# Designing a minibinder against a Ruminococcus amidoligase

A phenylalanine in a loop near the N terminus is the landmark of this site on an amidoligase family protein from Ruminococcus. Beside it lie a strand open to backbone pairing and a helical face. The starting design, a 63-residue minibinder, reaches all three.

Target sequence, possibly one domain of the protein: MSSNFDGIKTRKYGIEIEMTGLTRSQAAKAMANVLDGRVEHEGGSYDKYVVTDAKNRKWAVVYDGSINCYNSNGDRASKSYSVEMNSPVLEYEDIPLLQEVVRALRRAGGVTGPRYCAG

Starting binder: MIKKDADYVISFPDDGIEVFWKVKDGKIEIVEIRKDIYGDIKNISDKDLDNIKDFLKKLAKLL

All structures and binding outcomes here come from computation, not measurement. A script chooses the swaps, always in the binder, and each mutant is built on the running best and compared with it.

## The loop around target Phe5 and Arg11

The first mutant combines D14E and K61G. Binder Asp14 only grazes target Lys12, and Lys61 has no lasting contact. The modelled interface improves, and both swaps are carried forward. Glu14 lies against target Arg11 and Lys12, forming a salt bridge with the arginine and a hydrogen bond to the lysine's backbone. Its longer reach is a plausible cause, although Gly61, still out of contact, could contribute.

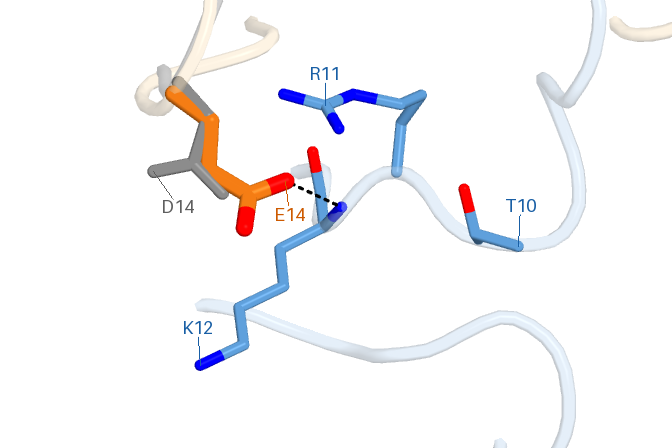
D14E beside target Arg11 and Lys12, with the old side chain gray, the new one orange and target residues blue. Here and below, any dashes link polar atoms that lie close in one sampled model; the text follows the consensus of the predictions, so the two can differ.

V9L and F12L alter the binder's first strand, where Val9 pairs with target Glu16 and Phe12 nestles against target Phe5, Ile8 and Tyr13. This mutant is expected to hurt badly. Both leucines keep those partners, but hydrogen bonds from binder Ser11 to target Gly14 and binder Asp48 to target Ser3 disappear. Leucine may fill the aromatic patch poorly, or suit a strand less well than valine.

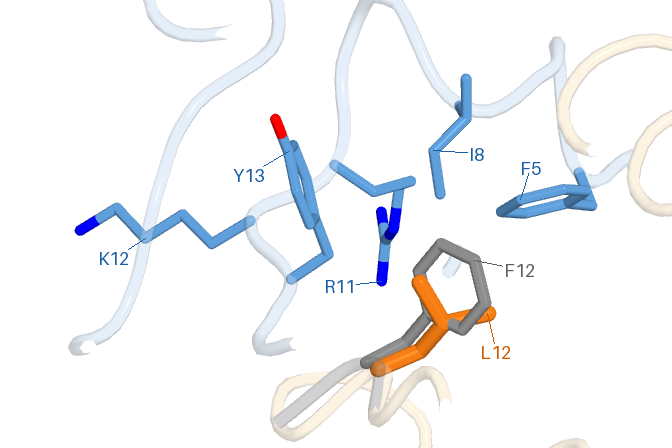
F12L among target Phe5, Ile8 and Tyr13.

D15T replaces a residue that touches target Phe5 and forms a salt bridge with Arg11, while L62F replaces one resting on target Leu98 and Gln99. The modelled interface deteriorates. Thr15 merely brushes Arg11, binder Glu14 loses its salt bridge too, and Phe62 sits against target Gln99 and Arg103. The lost charge pairing is a likely cost.

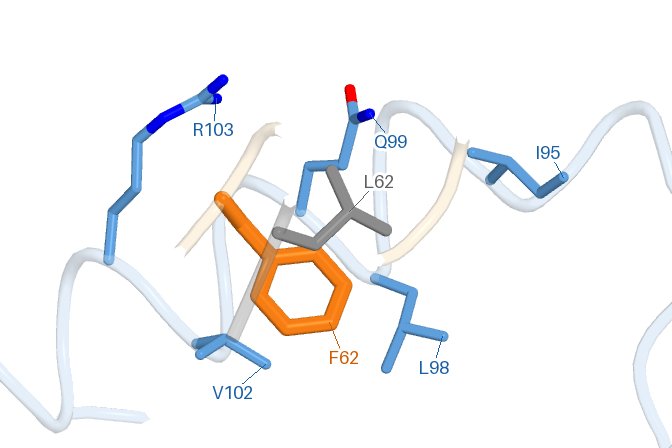
L62F near target Leu98, Gln99 and Arg103.

## The helical face and the strand edge

M1D comes with K58E. The backbone of binder Met1 hydrogen-bonds to target Glu16, and Lys58 leans on target Tyr92 and Ile95. Together the swaps are expected to help, and both join the running best. Asp1 has no steady partner, whereas Glu58 keeps the packing, hydrogen-bonds to Tyr92 and bonds to target Gln99 through its backbone. These bonds may explain the gain, though neither swap is tested alone.

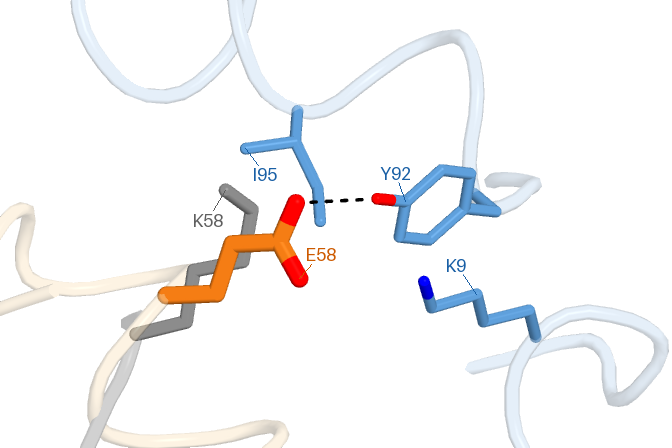
K58E beside target Tyr92 and Ile95.

The next mutant carries D7W and V9P. Binder Asp7 pairs with the backbone of target Glu18, touches Thr112 and hydrogen-bonds to the Gly113 backbone; Val9 pairs with target Glu16. The modelled interface deteriorates. Trp7 loses every steady contact. Pro9 retains a backbone bond but has no amide hydrogen to donate, so either swap could loosen the strand pairing.

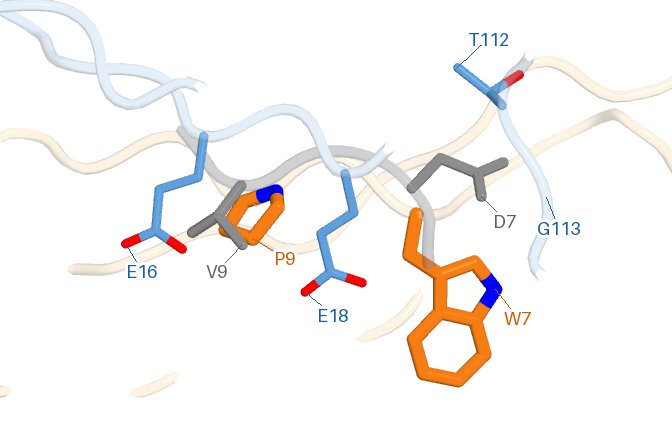
D7W and V9P with target Glu16, Glu18, Thr112 and Gly113.

Y8H alone changes the binder tyrosine lying against target Ile17. It is expected to hurt. His8 only skims target Glu16 and Ile17, and neighbouring Asp7 loses its hold on target Glu18, Thr112 and Gly113. The larger ring probably helps seat this end of the strand.

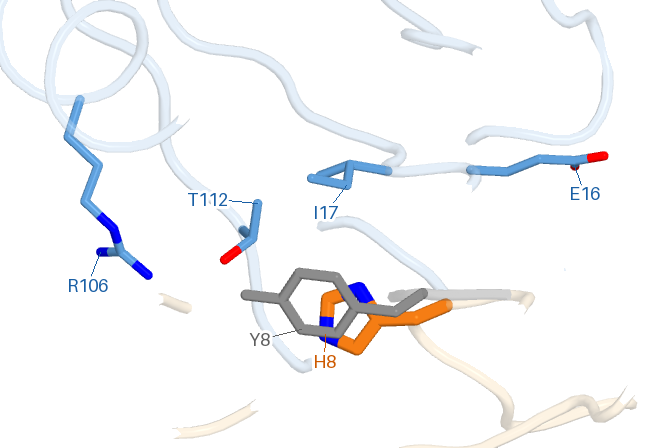
Y8H near target Glu16 and Ile17.

## Contacts with target Arg11 and Tyr13

E14Y removes the binder glutamate engaging target Arg11 and Lys12, and D48E lengthens an aspartate that hydrogen-bonds to target Ser3 and touches Phe5. The modelled interface deteriorates. Tyr14 keeps only packing against Lys12, and Glu48 only the Phe5 contact. Lost polar bonds at either position could be responsible.

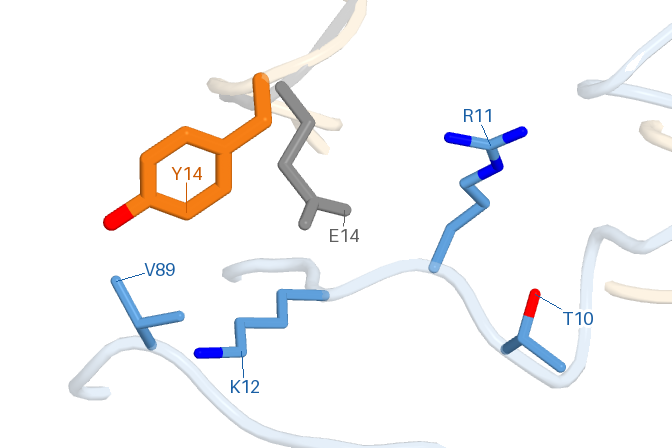
E14Y beside target Arg11 and Lys12.

I10V shortens a binder side chain touching target Tyr13, while E14Q neutralizes the partner of target Arg11. The pair is expected to hurt. Val10 still meets Tyr13, and Gln14 keeps all of the glutamate's contacts except the salt bridge. This suggests that the charge matters, though the smaller valine may share the blame.

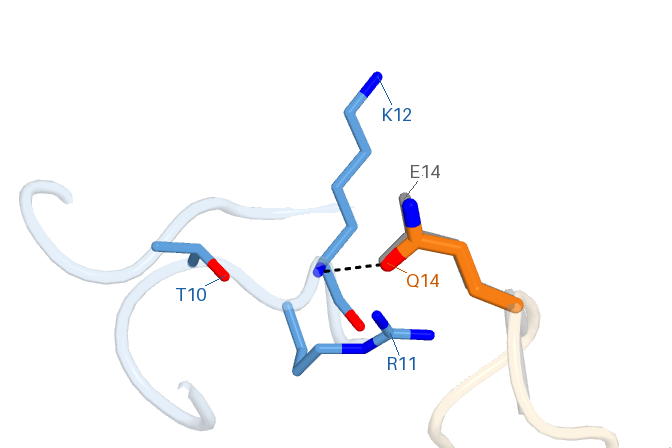
E14Q beside target Arg11 and Lys12.

In I44P with F55M, binder Ile44 has no steady contact, whereas Phe55 sits among target Ile8, Tyr13, Tyr92 and Ile95. The modelled interface deteriorates. Pro44 stays clear of the target, Met55 misses Tyr92, and binder Glu58 stops packing against that tyrosine. A flat ring probably fills this hollow better, although proline could also disturb the binder's loop.

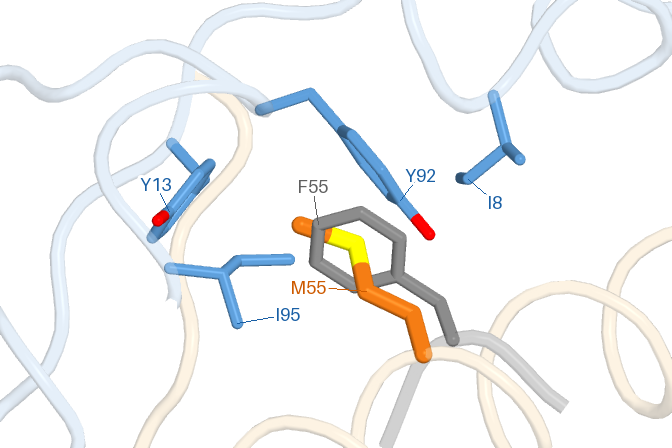
F55M among target Ile8, Tyr13, Tyr92 and Ile95.

S11P changes a residue paired with the backbone of target Gly14, and E58M one bonded to target Tyr92 and Gln99. This mutant is expected to hurt severely. Met58 rests on Tyr92 and Ile95 without those bonds, while Pro11 touches Gly14 and keeps a backbone bond. Both the missing bonds and a strained strand are plausible causes.

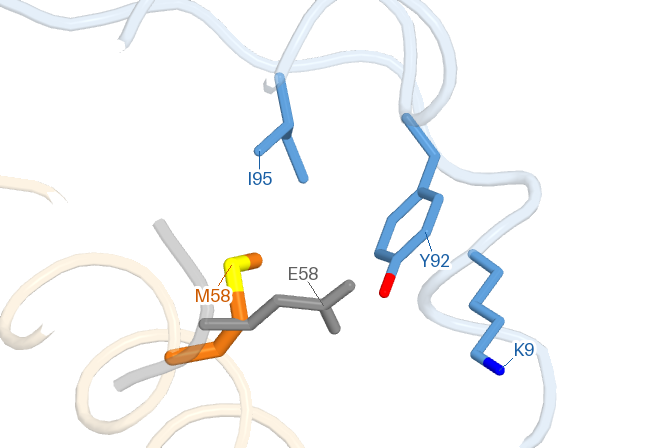
E58M beside target Tyr92 and Ile95.

F12W enlarges the binder ring facing target Phe5, Ile8 and Tyr13. The modelled interface is essentially unchanged, and the running best keeps phenylalanine. Trp12 holds the same partners and adds target Arg11, but binder Glu14 loses touch with target Lys12. Gain and loss may cancel.

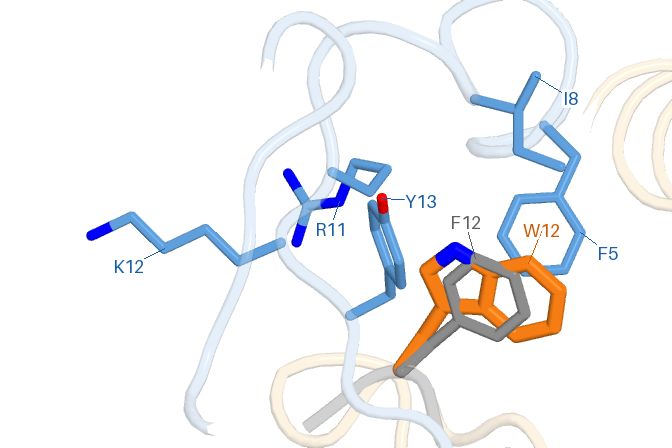
F12W among target Phe5, Ile8, Arg11 and Tyr13.

## The binder's helix

L59I reshapes a residue that touches target Ile95 and Leu98 and bonds to Gln99 through its backbone. The swap is expected to help and is carried forward. Ile59 gives up Leu98 and keeps the rest, so local contacts do not explain the gain. Farther away, binder Ile41 now meets target Asn4 and Phe5, and the backbone of binder Asn43 bonds to Asn4, suggesting a subtle reseating.

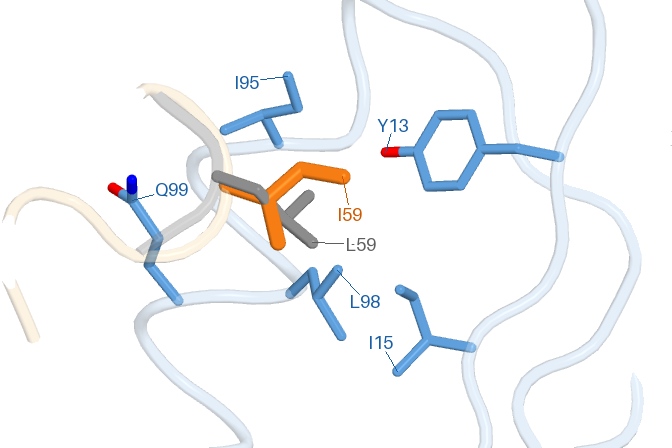
L59I near target Ile95, Leu98 and Gln99.

V9K is paired with N51F. Binder Val9 lies along target Glu16, while Asn51 touches target Phe5 and hydrogen-bonds to its backbone and to Ser3. The modelled interface deteriorates sharply. Lys9 gains a salt bridge with Glu16, but Phe51 lies against target Gly7, Ile8 and Arg11 without the asparagine's bonds, and binder Phe12 loses Phe5. The disturbed loop contacts may outweigh the new charge pair.

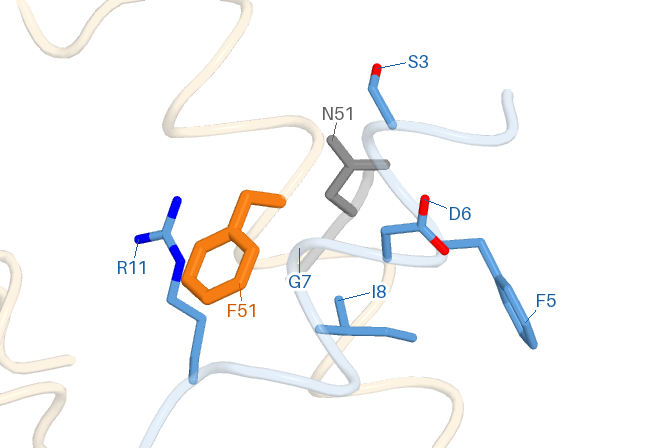
N51F near target Ser3, Phe5, Ile8 and Arg11.

Another mutant joins K4A, at a binder position without steady contact, to N51F, which replaces the link to target Ser3 and Phe5. It is expected to hurt greatly. Ala4 just grazes target Ser66, and Phe51 again turns to Ile8 and Arg11. Suspicion falls on the shared swap.

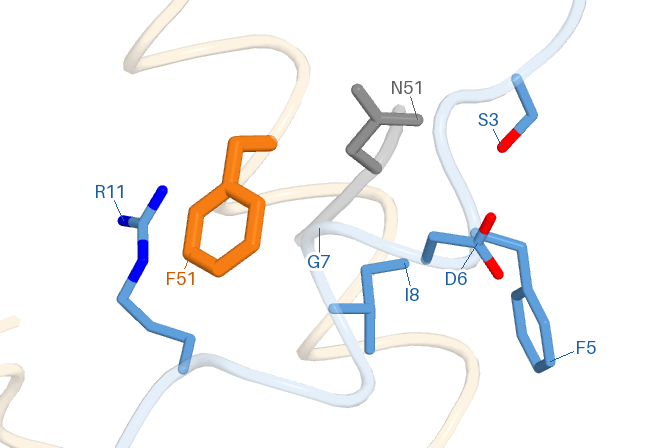
N51F with target Phe5, Ile8 and Arg11.

K3I alters another binder lysine with no lasting partner, alongside N51F at the Ser3 and Phe5 contact. Again the modelled interface deteriorates markedly. Ile3 finds no partner either, and Phe51 meets target Gly7, Ile8 and Arg11. A phenyl ring cannot supply the amide's hydrogen bonds, which probably matters here.

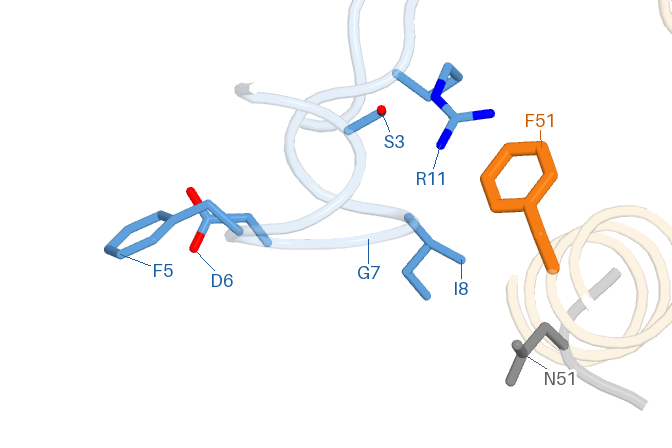
N51F beside target Gly7, Ile8 and Arg11.

D40Y changes a binder loop residue clear of the target, while N51F replaces the asparagine bonded to target Ser3 and Phe5. A large setback is predicted. Tyr40 stays out of contact, Phe51 touches target Ile8 and Arg11, and binder Phe12 loses target Phe5 and Ile8. N51F is never tested alone, but similar losses with four different companions make it the likely cause.

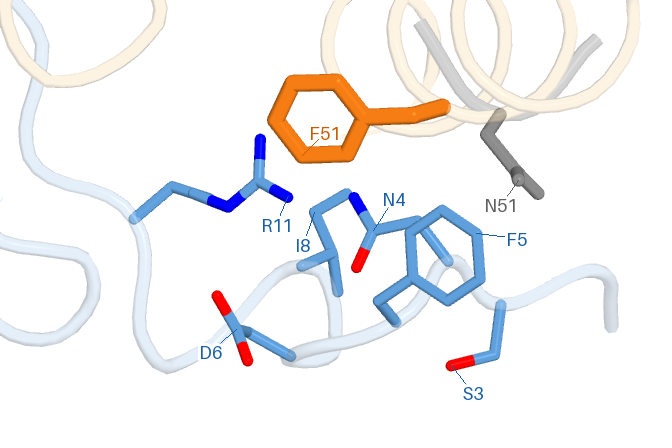
N51F near target Ser3, Asn4, Phe5, Ile8 and Arg11.

## What the target wants

The best design overall carries M1D, D14E, K58E, L59I and K61G. Its interface is confidently predicted, and it is expected to bind far better than the start.

Final binder: DIKKDADYVISFPEDGIEVFWKVKDGKIEIVEIRKDIYGDIKNISDKDLDNIKDFLKEIAGLL

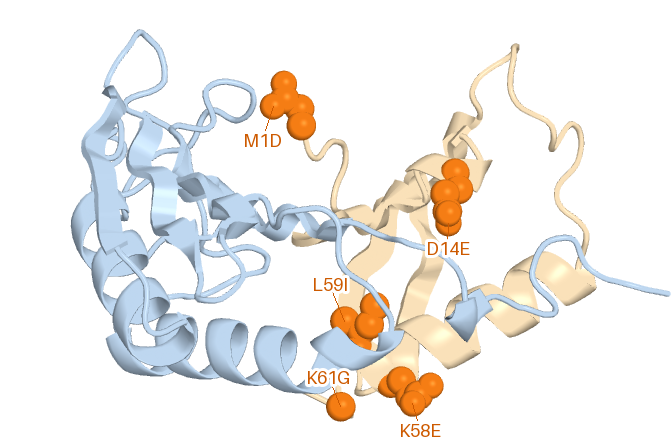
The final complex, with the target pale blue, the binder pale orange and side chains that differ from the start as orange spheres.

The predictions favor a binder strand paired with target Gly14, Glu16 and Glu18, with Asp7 at one end and Tyr8 against target Ile17. They favor aromatic rings at binder positions 12 and 55, covering target Phe5, Ile8, Tyr13 and Tyr92 between them, and isoleucine at 59 against target Ile95. Around this core they favor acids at binder 14 and 15 for target Arg11, Glu58 for target Tyr92, and the short polar Asp48 and Asn51 for the target loop from Ser3 to Phe5.

Much of this evidence comes from paired swaps, so individual preferences remain inferences. With that caution, the predictions favor avoiding proline in the pairing strand, smaller side chains at binder 8, 12 and 55, loss of the charges facing target Arg11, and especially a bulky nonpolar ring in place of binder Asn51.